The target is a putative Fe-Mo cluster-binding NifX family protein from Pectinatus.

Target sequence: MSYKIAAASSDGERVDRHFGHADLFYIAEVADDETYQLTGKRTLKSPCRHGIHDLQEMQKAVEVIADCRYVLCEAIGAGAATVLEQCRITPLETDELITKAIENIILYRKRFKKMQCAAPTT

Starting nanobody, numbered sequentially along the chain: EVQLVESGGGLVQPGGSLTLSCAASGSLSIFGVLAWYRQAPGKKRELVAGIVNDDTAKYMDSVKGRFTISRDNAKNSVYLQMNSLRAEDTAVYYCAAIYLRRLLEEYWGQGTLVTVSS

The predicted pose of the binder on its target:
């Protein structure tokens, strides 16, 4: 299955924004064959606030990336991380290049592709 | 910083059993992956078994049915029960943990040697 990754970034090159202060997300789509493309960017429409500080603003930020499996950000507070996890969006903290971070996610998911589940009995 | 220390390796006869333990210096609950790898002489390190998030345990084909991975969060420990051991299971076994929150940060033990020989 394909999936999407959002990156909190000011320049589209490096993950450089705290989730609570991000007003721009770059979106990558990872295909089933493990290739990826940056497919667009999305803006958060509350630039006059001092970042995401209350539940309503946090919900708006999550809605912008609701279709993403992962969000890359330089840092994220425990409250926001909990909300994202509840929406099945996994927050990943990094300051790397967006392309490097995406490749790390792809490699992580690849290592378990060929393994088999066993029903535990004991 | 979490440290992982393996124990329980040794010499065992074919068909025998061995339990490997991996003690963590901190809580295992923060890790999204707990795994055992092995590396035989002259071969690449390979993933043997893993527990991925809340998923059931997963195994490589050649050990399924013979090996069981488990964890005990109260003891901060991961185990690998190895039954019906074969000569080809001879390897250094490594415990690994991945902290997903920090962009897949990996922690590795130093390894414990398992030799299966008559």
């Amino acid at each position: 299955m394909s999936y999407k990754i959002a990156a909190a970034s000011s320049d589209g090159e490096r993950v450089d924004r705290h989730f609570g202060h991000a007003d721009l997300f770059y979106i990558a789509e990872v295909a089933d064959d493990e290739t990826y493309q940056l497919t667009g960017k999305r803006t958060l429409k509350s630039p006059c606030r001092h970042g995401i500080h209350d539940l309503q603003e946090m919900q708006k930020a999550v809605e912008v990336i609701a279709d993403c499996r992962y969000v890359l950000c330089e840092a994220i507070g425990a409250g926001a991380a909990t909300v994202l996890e509840q929406c099945r969006i996994t927050p990943l903290e990094t300051d790397e290049l967006i392309t490097k971070a995406i490749e790390n996610i792809i490699l992580y998911r690849k290592r378990f592709k060929k393994m088999q589940c066993a029903a535990p009995t004991t | 910083e979490v440290q992982l220390v393996e124990s329980g390796g040794g010499l065992v006869q074919p068909g025998g059993s061995l339990t490997l333990s991996c003690a963590a210096s901190g809580s295992l609950s923060i890790f999204g992956v707990l795994a055992w790898y092995r590396q035989a002489p002259g071969k690449k390190r390979e993933l043997v078994a893993g527990i991925v998030n809340d998923d059931t345990a997963k195994y490589m084909d050649s050990v399924k049915g013979r090996f069981t991975i488990s964890r005990d969060n109260a003891k901060n420990s991961v185990y690998l029960q190895m039954n019906s051991l074969r000569a080809e299971d001879t390897a250094v076994y490594y415990c690994a943990a991945i902290y997903l929150r920090r962009l897949l940060e990996e922690y590795w033990g130093q390894g414990t040697l398992v030799t299966v020989s008559s």

All structures and binding effects here are computed, not measured, and may be mistaken.

If the binder takes on V52Y and N53I, its engagement with the target will likely be impaired. In CDR2, Val52 rests against the target's Phe112, and Asn53 only grazes the target's Tyr108. The variant has no reliable pose, so we cannot see what the replacements do. A tyrosine may be too bulky beside Phe112, but either mutation could be responsible. The starting sequence remains the working design.

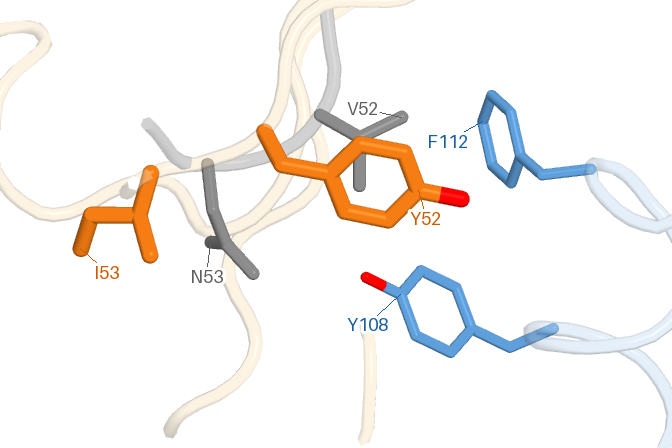
V52Y and N53I beside target Tyr108 and Phe112, with old side chains in gray, new ones in orange and target residues in blue. In every panel, a dashed line is a polar contact in that particular model; some don't hold up in repeat predictions, and the text doesn't count them.

The binder bearing Y59I and L103Q is predicted to underperform the working design. Tyr59 makes a main-chain hydrogen bond with target Gln116 and leans on Ala118, while Leu103 in CDR3 sits among target Leu92, Thr94 and Ala101. The new complex cannot be modelled with confidence, but a polar amide seems a poor match for that largely nonpolar patch.

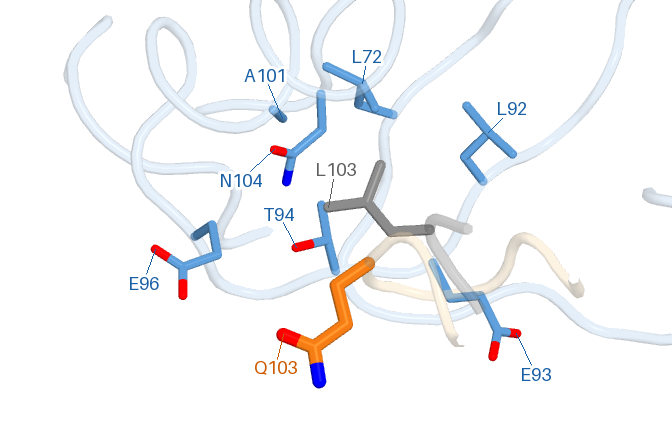
L103Q, laid onto the working design's pose, among target Leu92, Glu93, Thr94 and Ala101.

Compared with the working design, the binder carrying Y59N and R102E shows a predicted loss of affinity. It gives up the tyrosine that meets target Ala118, and an acid replaces an arginine that brushes target Glu93. Charge repulsion is a reasonable guess, though there is no dependable pose to check it against.

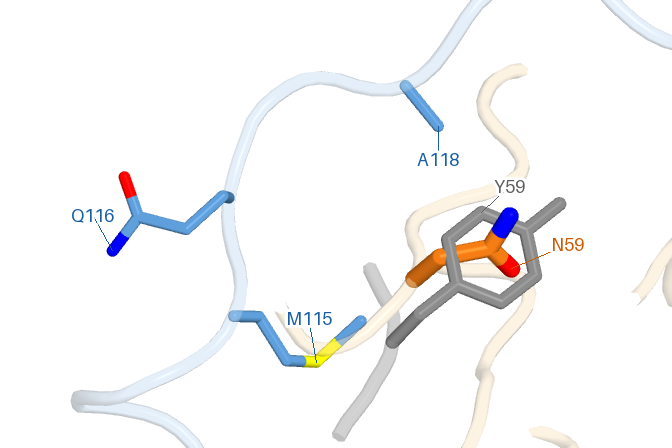
Y59N next to target Met115, Gln116 and Ala118.

Set against the working design, the variant with R101H and L104V has inferior computed binding. Arg101 forms a salt bridge with target Glu93, lies against Pro91 and hydrogen-bonds to the backbone of Ile76. The binder's Leu104 meets the target helix at Asn104 and Tyr108. Both replacements are shorter and may fail to reach these partners, although their placement is uncertain.

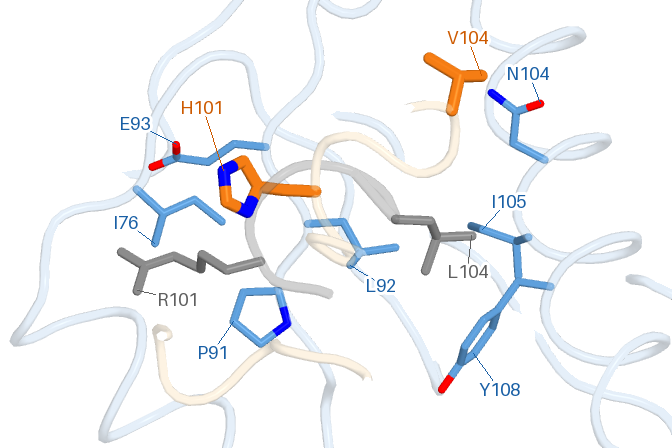
R101H and L104V with target Ile76, Pro91, Glu93, Asn104 and Tyr108.

Introduced into the working design, N53E and L100V produce a large predicted gain in binding. Glu53 hydrogen-bonds to target Tyr108, which the asparagine hardly reached. Leu100 lay against that same ring, whereas Val100 only skims it, along with target Thr90 and Leu92. Nearby, Arg101 loses its bond to target Ile76 but settles against Glu93, and Leu104 picks up target Ile105. The smaller valine may let CDR3 seat better, but its share cannot be separated from that of Glu53. Both mutations enter the working design.

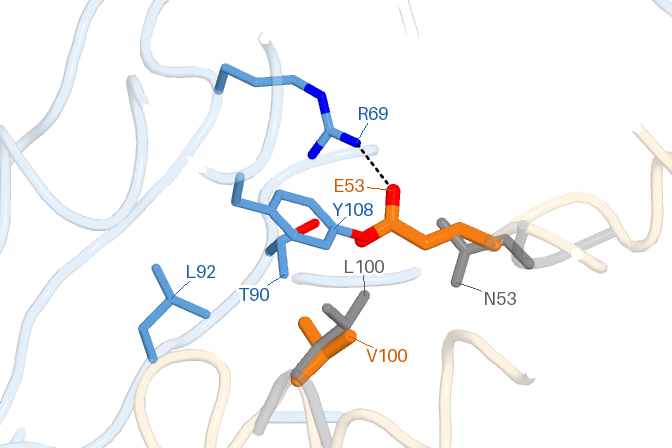
L100V and N53E with target Arg69, Thr90, Leu92 and Tyr108.

If the binder takes on E53N and L104F, its engagement will likely be enhanced. Restoring Asn53 gives up the hydrogen bond to target Tyr108. Phe104 keeps the leucine's contacts with target Ile105 and Tyr108 and extends to Leu92 and Asn104. Its neighbour Leu103 also reaches target Asn104, while losing a backbone bond to Glu93. The broad ring plausibly fills the space between strand and helix more fully, and Glu53 is evidently dispensable in this setting. This becomes the working design.

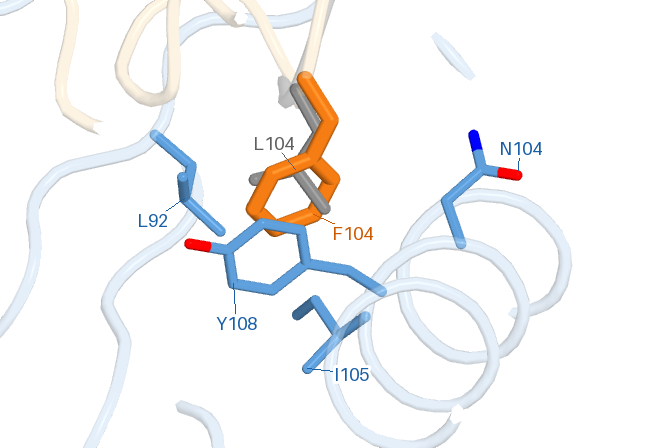
L104F against target Leu92, Asn104, Ile105 and Tyr108.

The binder bearing V33T and D54Y is predicted to outperform the working design. In CDR1, Thr33 has nearly the shape of valine, so it keeps the contacts with target Tyr108 and Phe112 while adding a hydrogen bond to Tyr108. Asp54 had no stable partner, and Tyr54 just reaches target Glu85. The new bond is an attractive explanation, though removing a negative charge near Glu85 could also help. Both mutations are carried forward.

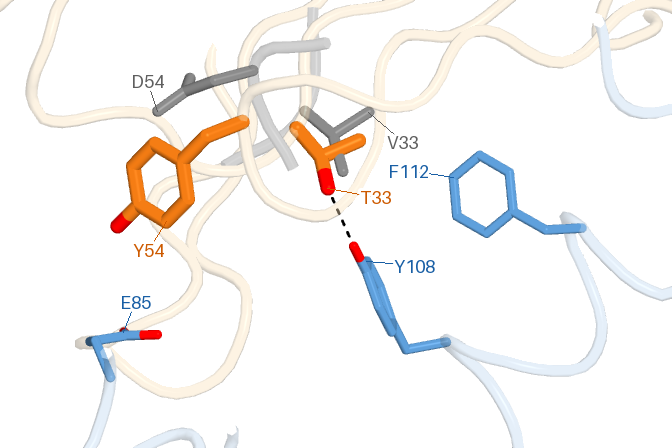
V33T and D54Y with target Glu85, Tyr108 and Phe112.

Relative to the working design, the binder carrying I98E and V100F shows a large loss of predicted affinity. Ile98 lies against target Tyr108, and Val100 sits lightly beside that ring, Thr90 and Leu92. No trustworthy pose emerges for the variant. I suspect the cost of burying a carboxylate where isoleucine was, perhaps with crowding from the phenylalanine.

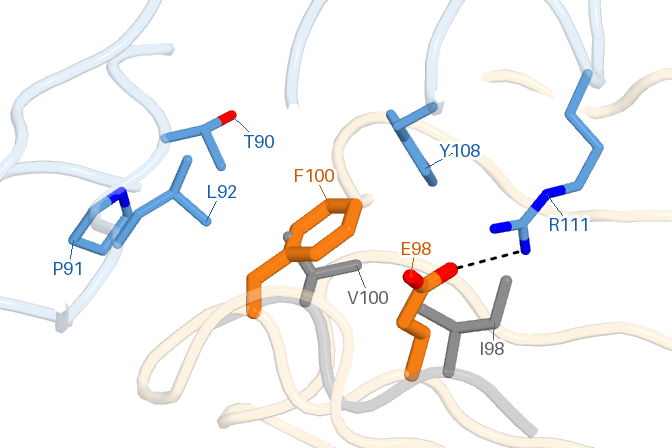
V100F and I98E near target Thr90, Leu92, Tyr108 and Arg111.

When the variant with K58N and R101Y is set against the working design, its modelled binding is inferior. Tyr101 keeps the main-chain bond to target Glu93 and trades the arginine's packing there for Glu85, Thr90 and Pro91, with a hydrogen bond to Glu85. Asn58 holds target Met115 but lets go of Cys117. Despite some gains elsewhere, framework Tyr37 loses its bond to target Arg111, and Tyr59 loses its hold on target Gln116 and Ala118. Those losses may outweigh what the new ring adds.

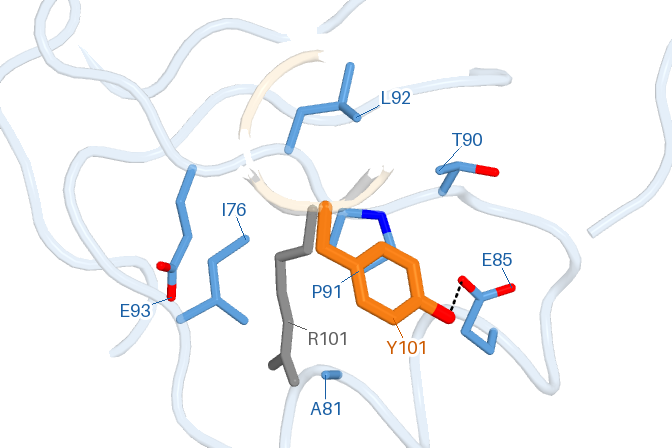
R101Y with target Glu85, Thr90, Pro91 and Glu93.

Placed in the working design, Y54D and V100F produce a predicted loss in binding. Asp54 drops the faint contact with target Glu85. Phe100 presses on target Thr90 and Tyr108, which valine only skimmed, and Arg101 gains a salt bridge to target Glu93. The interface looks richer, so the contacts do not explain this result.

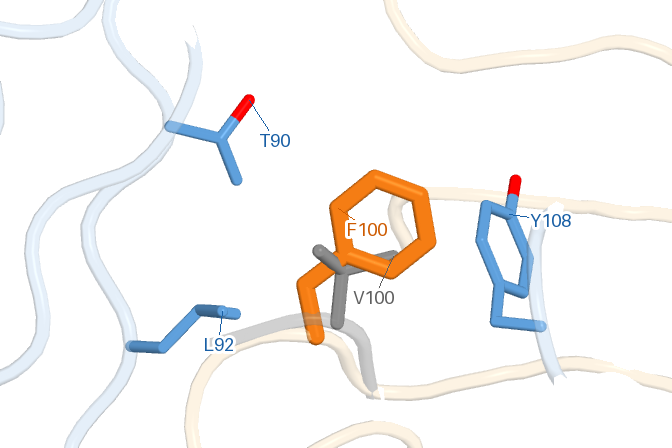
V100F beside target Thr90, Leu92 and Tyr108.

With A57E and F104L, the binder's engagement will likely be impaired. Glu57 makes the same backbone bond to target Ala118 as the alanine did. Leu104 retains target Ile105 and Tyr108 but no longer reaches Leu92 or Asn104. Leu103 also slips off target Asn104, and Lys58 off target Cys117. This mirrors the earlier gain with phenylalanine and supports a role for the ring, although each comparison includes a second mutation.

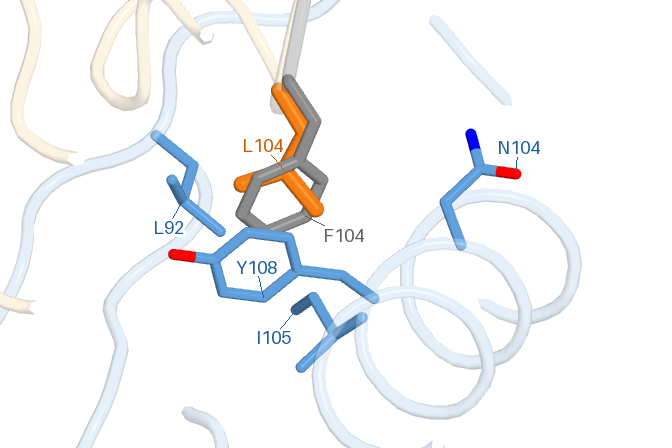
F104L among target Leu92, Asn104, Ile105 and Tyr108.

The binder bearing R101G and F104Y is expected to fall far short of the working design. Arg101 lies along target Glu93 and pairs with its backbone, while Phe104 occupies the site between target Leu92 and the helix. The variant cannot be placed reliably. Glycine may loosen the loop, and the tyrosine hydroxyl may find neither room nor a partner in that mostly nonpolar site.

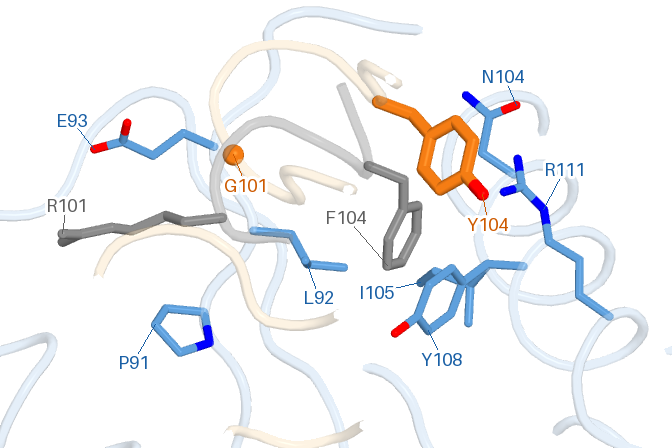
R101G and F104Y, laid onto the working design's pose, with target Leu92, Glu93, Ile105 and Tyr108.

In comparison to the working design, the binder carrying D55P and E106D shows essentially no change in predicted affinity. Neither aspartate nor proline at position 55 has a steady partner. Asp106 preserves the glutamate's salt bridge to target Arg111, suggesting that charge matters more than length here. Met60 gains contacts with target Lys114 and Met115 to no evident benefit, and the mutations are not kept.

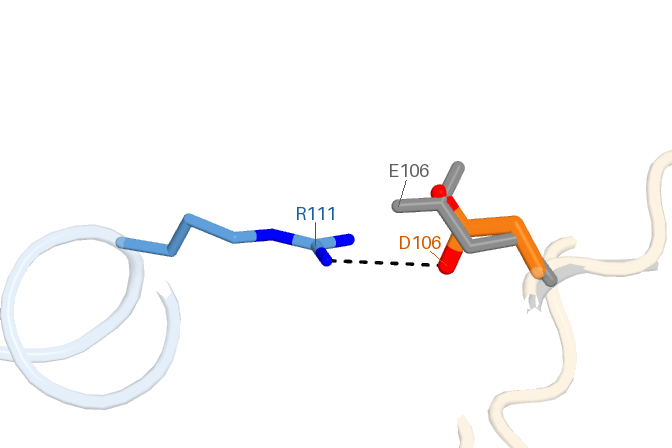
E106D opposite target Arg111.

Judged against the working design, the variant with A57P and E105P has far inferior computed binding. Ala57 pairs its backbone with that of target Ala118, whereas the binder's Glu105 makes no lasting contact. Proline lacks an amide hydrogen and restricts the main chain, so it could disrupt that pairing or distort CDR3. Without a credible pose, both remain possible.

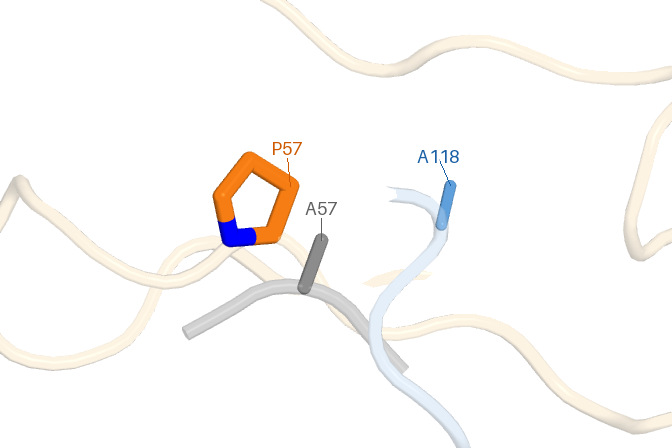
A57P beside target Ala118.

Introduced into the working design, Y59G and R102P produce a large predicted loss in binding. Glycine strips away the ring from a residue that holds target Gln116 and Ala118. Arg102 has only a glancing contact with target Glu93, but it sits between Arg101 and Leu103, so a proline could misalign both neighbours. This is inference, since the variant's position on the target is unresolved.

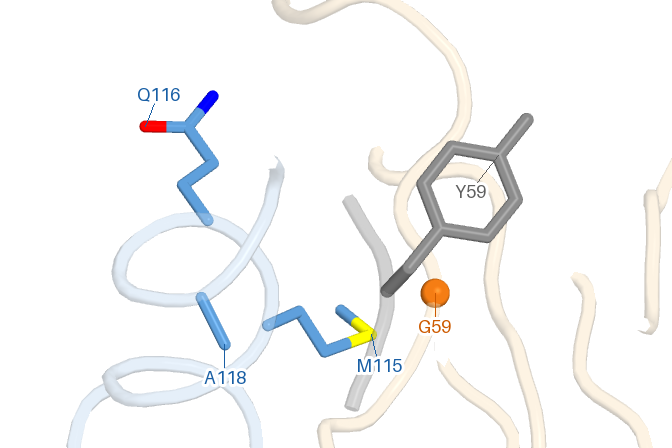
Y59G with target Met115, Gln116 and Ala118.

If the binder takes on V52L and L103D, its engagement will likely be weakened. Leu52 still rests on target Phe112, as valine did. Leu103 was nestled among target Leu92, Thr94, Ala101 and Asn104, whereas Asp103 merely brushes Leu92, Glu93 and Asn104. A short acid offers little to this patch and may be repelled by Glu93. Tyr54 gains a hydrogen bond and closer contact with target Glu85, apparently too little to compensate.

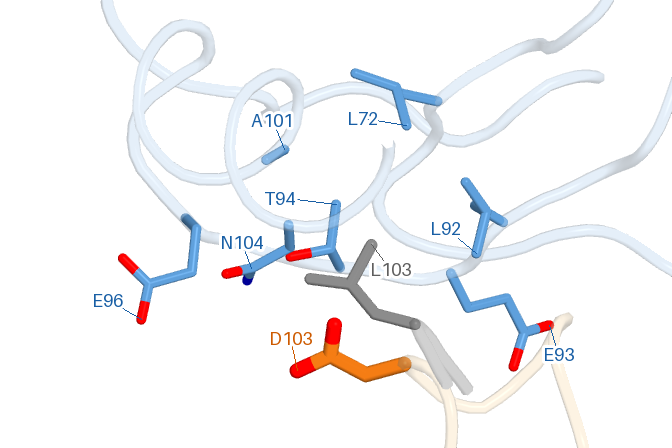
L103D among target Leu92, Glu93, Thr94, Ala101 and Asn104.

The binder bearing I98N and L103E is predicted to underperform the working design by a wide margin. Hydrophobic side chains turn polar both against target Tyr108, where Ile98 sits, and over target Leu92 and Ala101, where Leu103 sits. The modelled pose is unreliable, but the result fits the glutamine and aspartate variants in suggesting that position 103 needs a nonpolar residue.

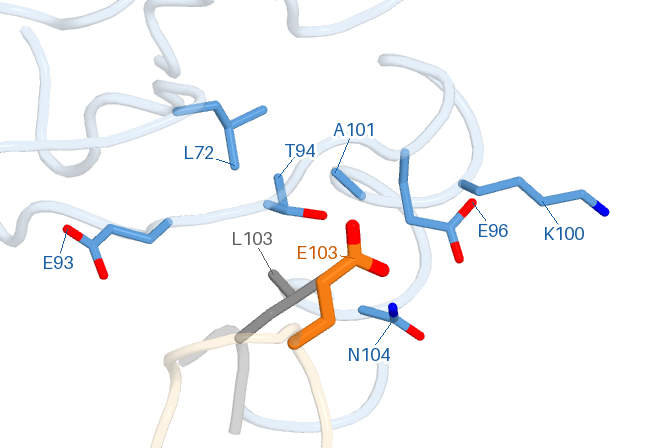
L103E, laid onto the working design's pose, near target Glu93, Thr94, Glu96 and Ala101.

Compared with the working design, the binder carrying T33I and Y59Q shows a large loss of computed affinity. Ile33 keeps target Phe112 but loses both the packing and the hydrogen bond with Tyr108. Gln59 leaves target Gln116 and Ala118 to pair with the backbone of Ala119 and touch Thr121. The whole pose shifts, with Ala57 now bonded to target Thr121 and Tyr37 no longer bonded to target Arg111. It looks like a slip in register along the target's tail, which either mutation might trigger.

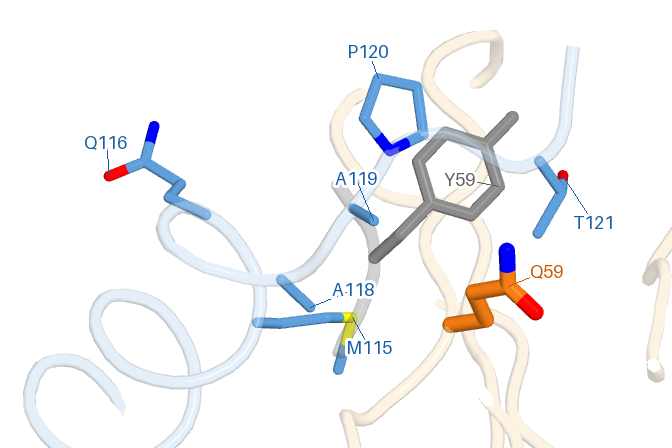
Y59Q along the target's tail, including Gln116, Ala118, Ala119 and Thr121.

Set against the working design, the variant with G50M and F104N has far inferior predicted binding. Gly50 scarcely reached target Met115, while Met50 lies against both it and Phe112. The binder's new Asn104, however, holds none of the phenylalanine's contacts. Leu103 moves from target Thr94 and Ala101 toward the vacated Ile105 and Tyr108, and Tyr37 loses its bond to target Arg111. The added methionine surface seems unable to make up for the missing aromatic anchor.

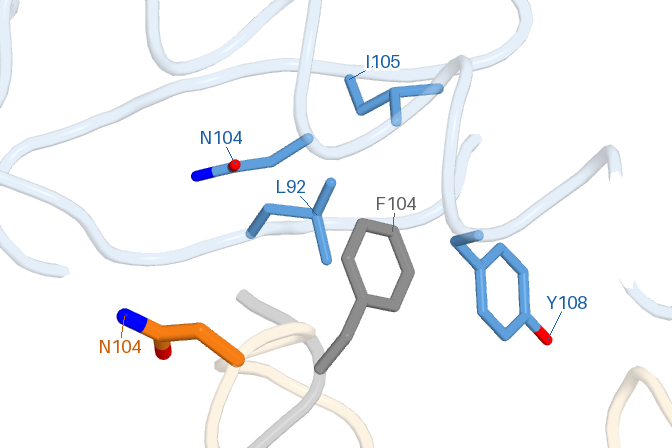
F104N facing target Leu92, Asn104, Ile105 and Tyr108.

The best design overall is therefore the one carrying V33T, D54Y, L100V and L104F, which is predicted to bind far better than the start and has a confidently modelled interface.

Its sequence: EVQLVESGGGLVQPGGSLTLSCAASGSLSIFGTLAWYRQAPGKKRELVAGIVNYDTAKYMDSVKGRFTISRDNAKNSVYLQMNSLRAEDTAVYYCAAIYVRRLFEEYWGQGTLVTVSS

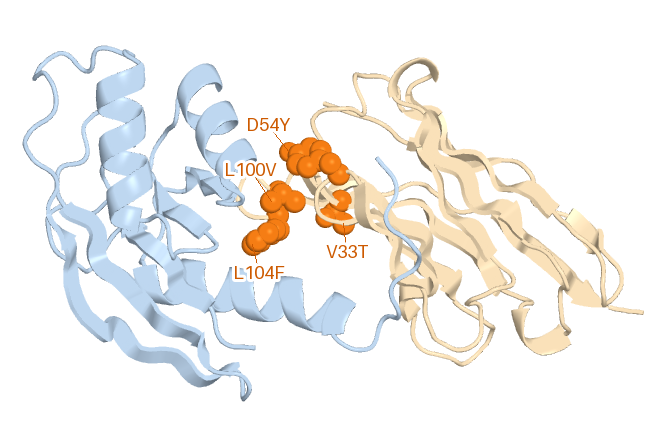
The whole complex, with the target in pale blue, the binder in pale orange and the side chains that differ from the start as orange spheres.

The predictions favor a binder whose CDR3 lays hydrophobic side chains between the target strand around Leu92 and the helix bearing Ala101, Ile105 and Tyr108. That means leucine at binder position 103, phenylalanine at 104, isoleucine at 98 and a compact valine at 100. Thr33 suits target Tyr108 by offering both packing and a hydrogen bond, while the binder's Val52 and framework Leu47 cover target Phe112.

Around this core, the favored contacts are more polar. Arg101 pairs with the backbone of target Glu93, and Tyr37 and an acid of either length at binder position 106 hold target Arg111. The binder's Ala57, Lys58 and Tyr59, helped by framework Asp61 and Lys64, grip the target's tail from Met115 to Ala118. Tyrosine is in the better design of each pair that compares it with aspartate at position 54, though its contact is slight.

Because the mutations come in pairs, these preferences are inferred rather than isolated. With that caution, the predictions argue against polar or charged residues at binder positions 98 and 103, smaller or more polar ones at 104, bulk at 100, replacing Tyr59 or Arg101, and proline in or beside the segments that pair with the target's backbone.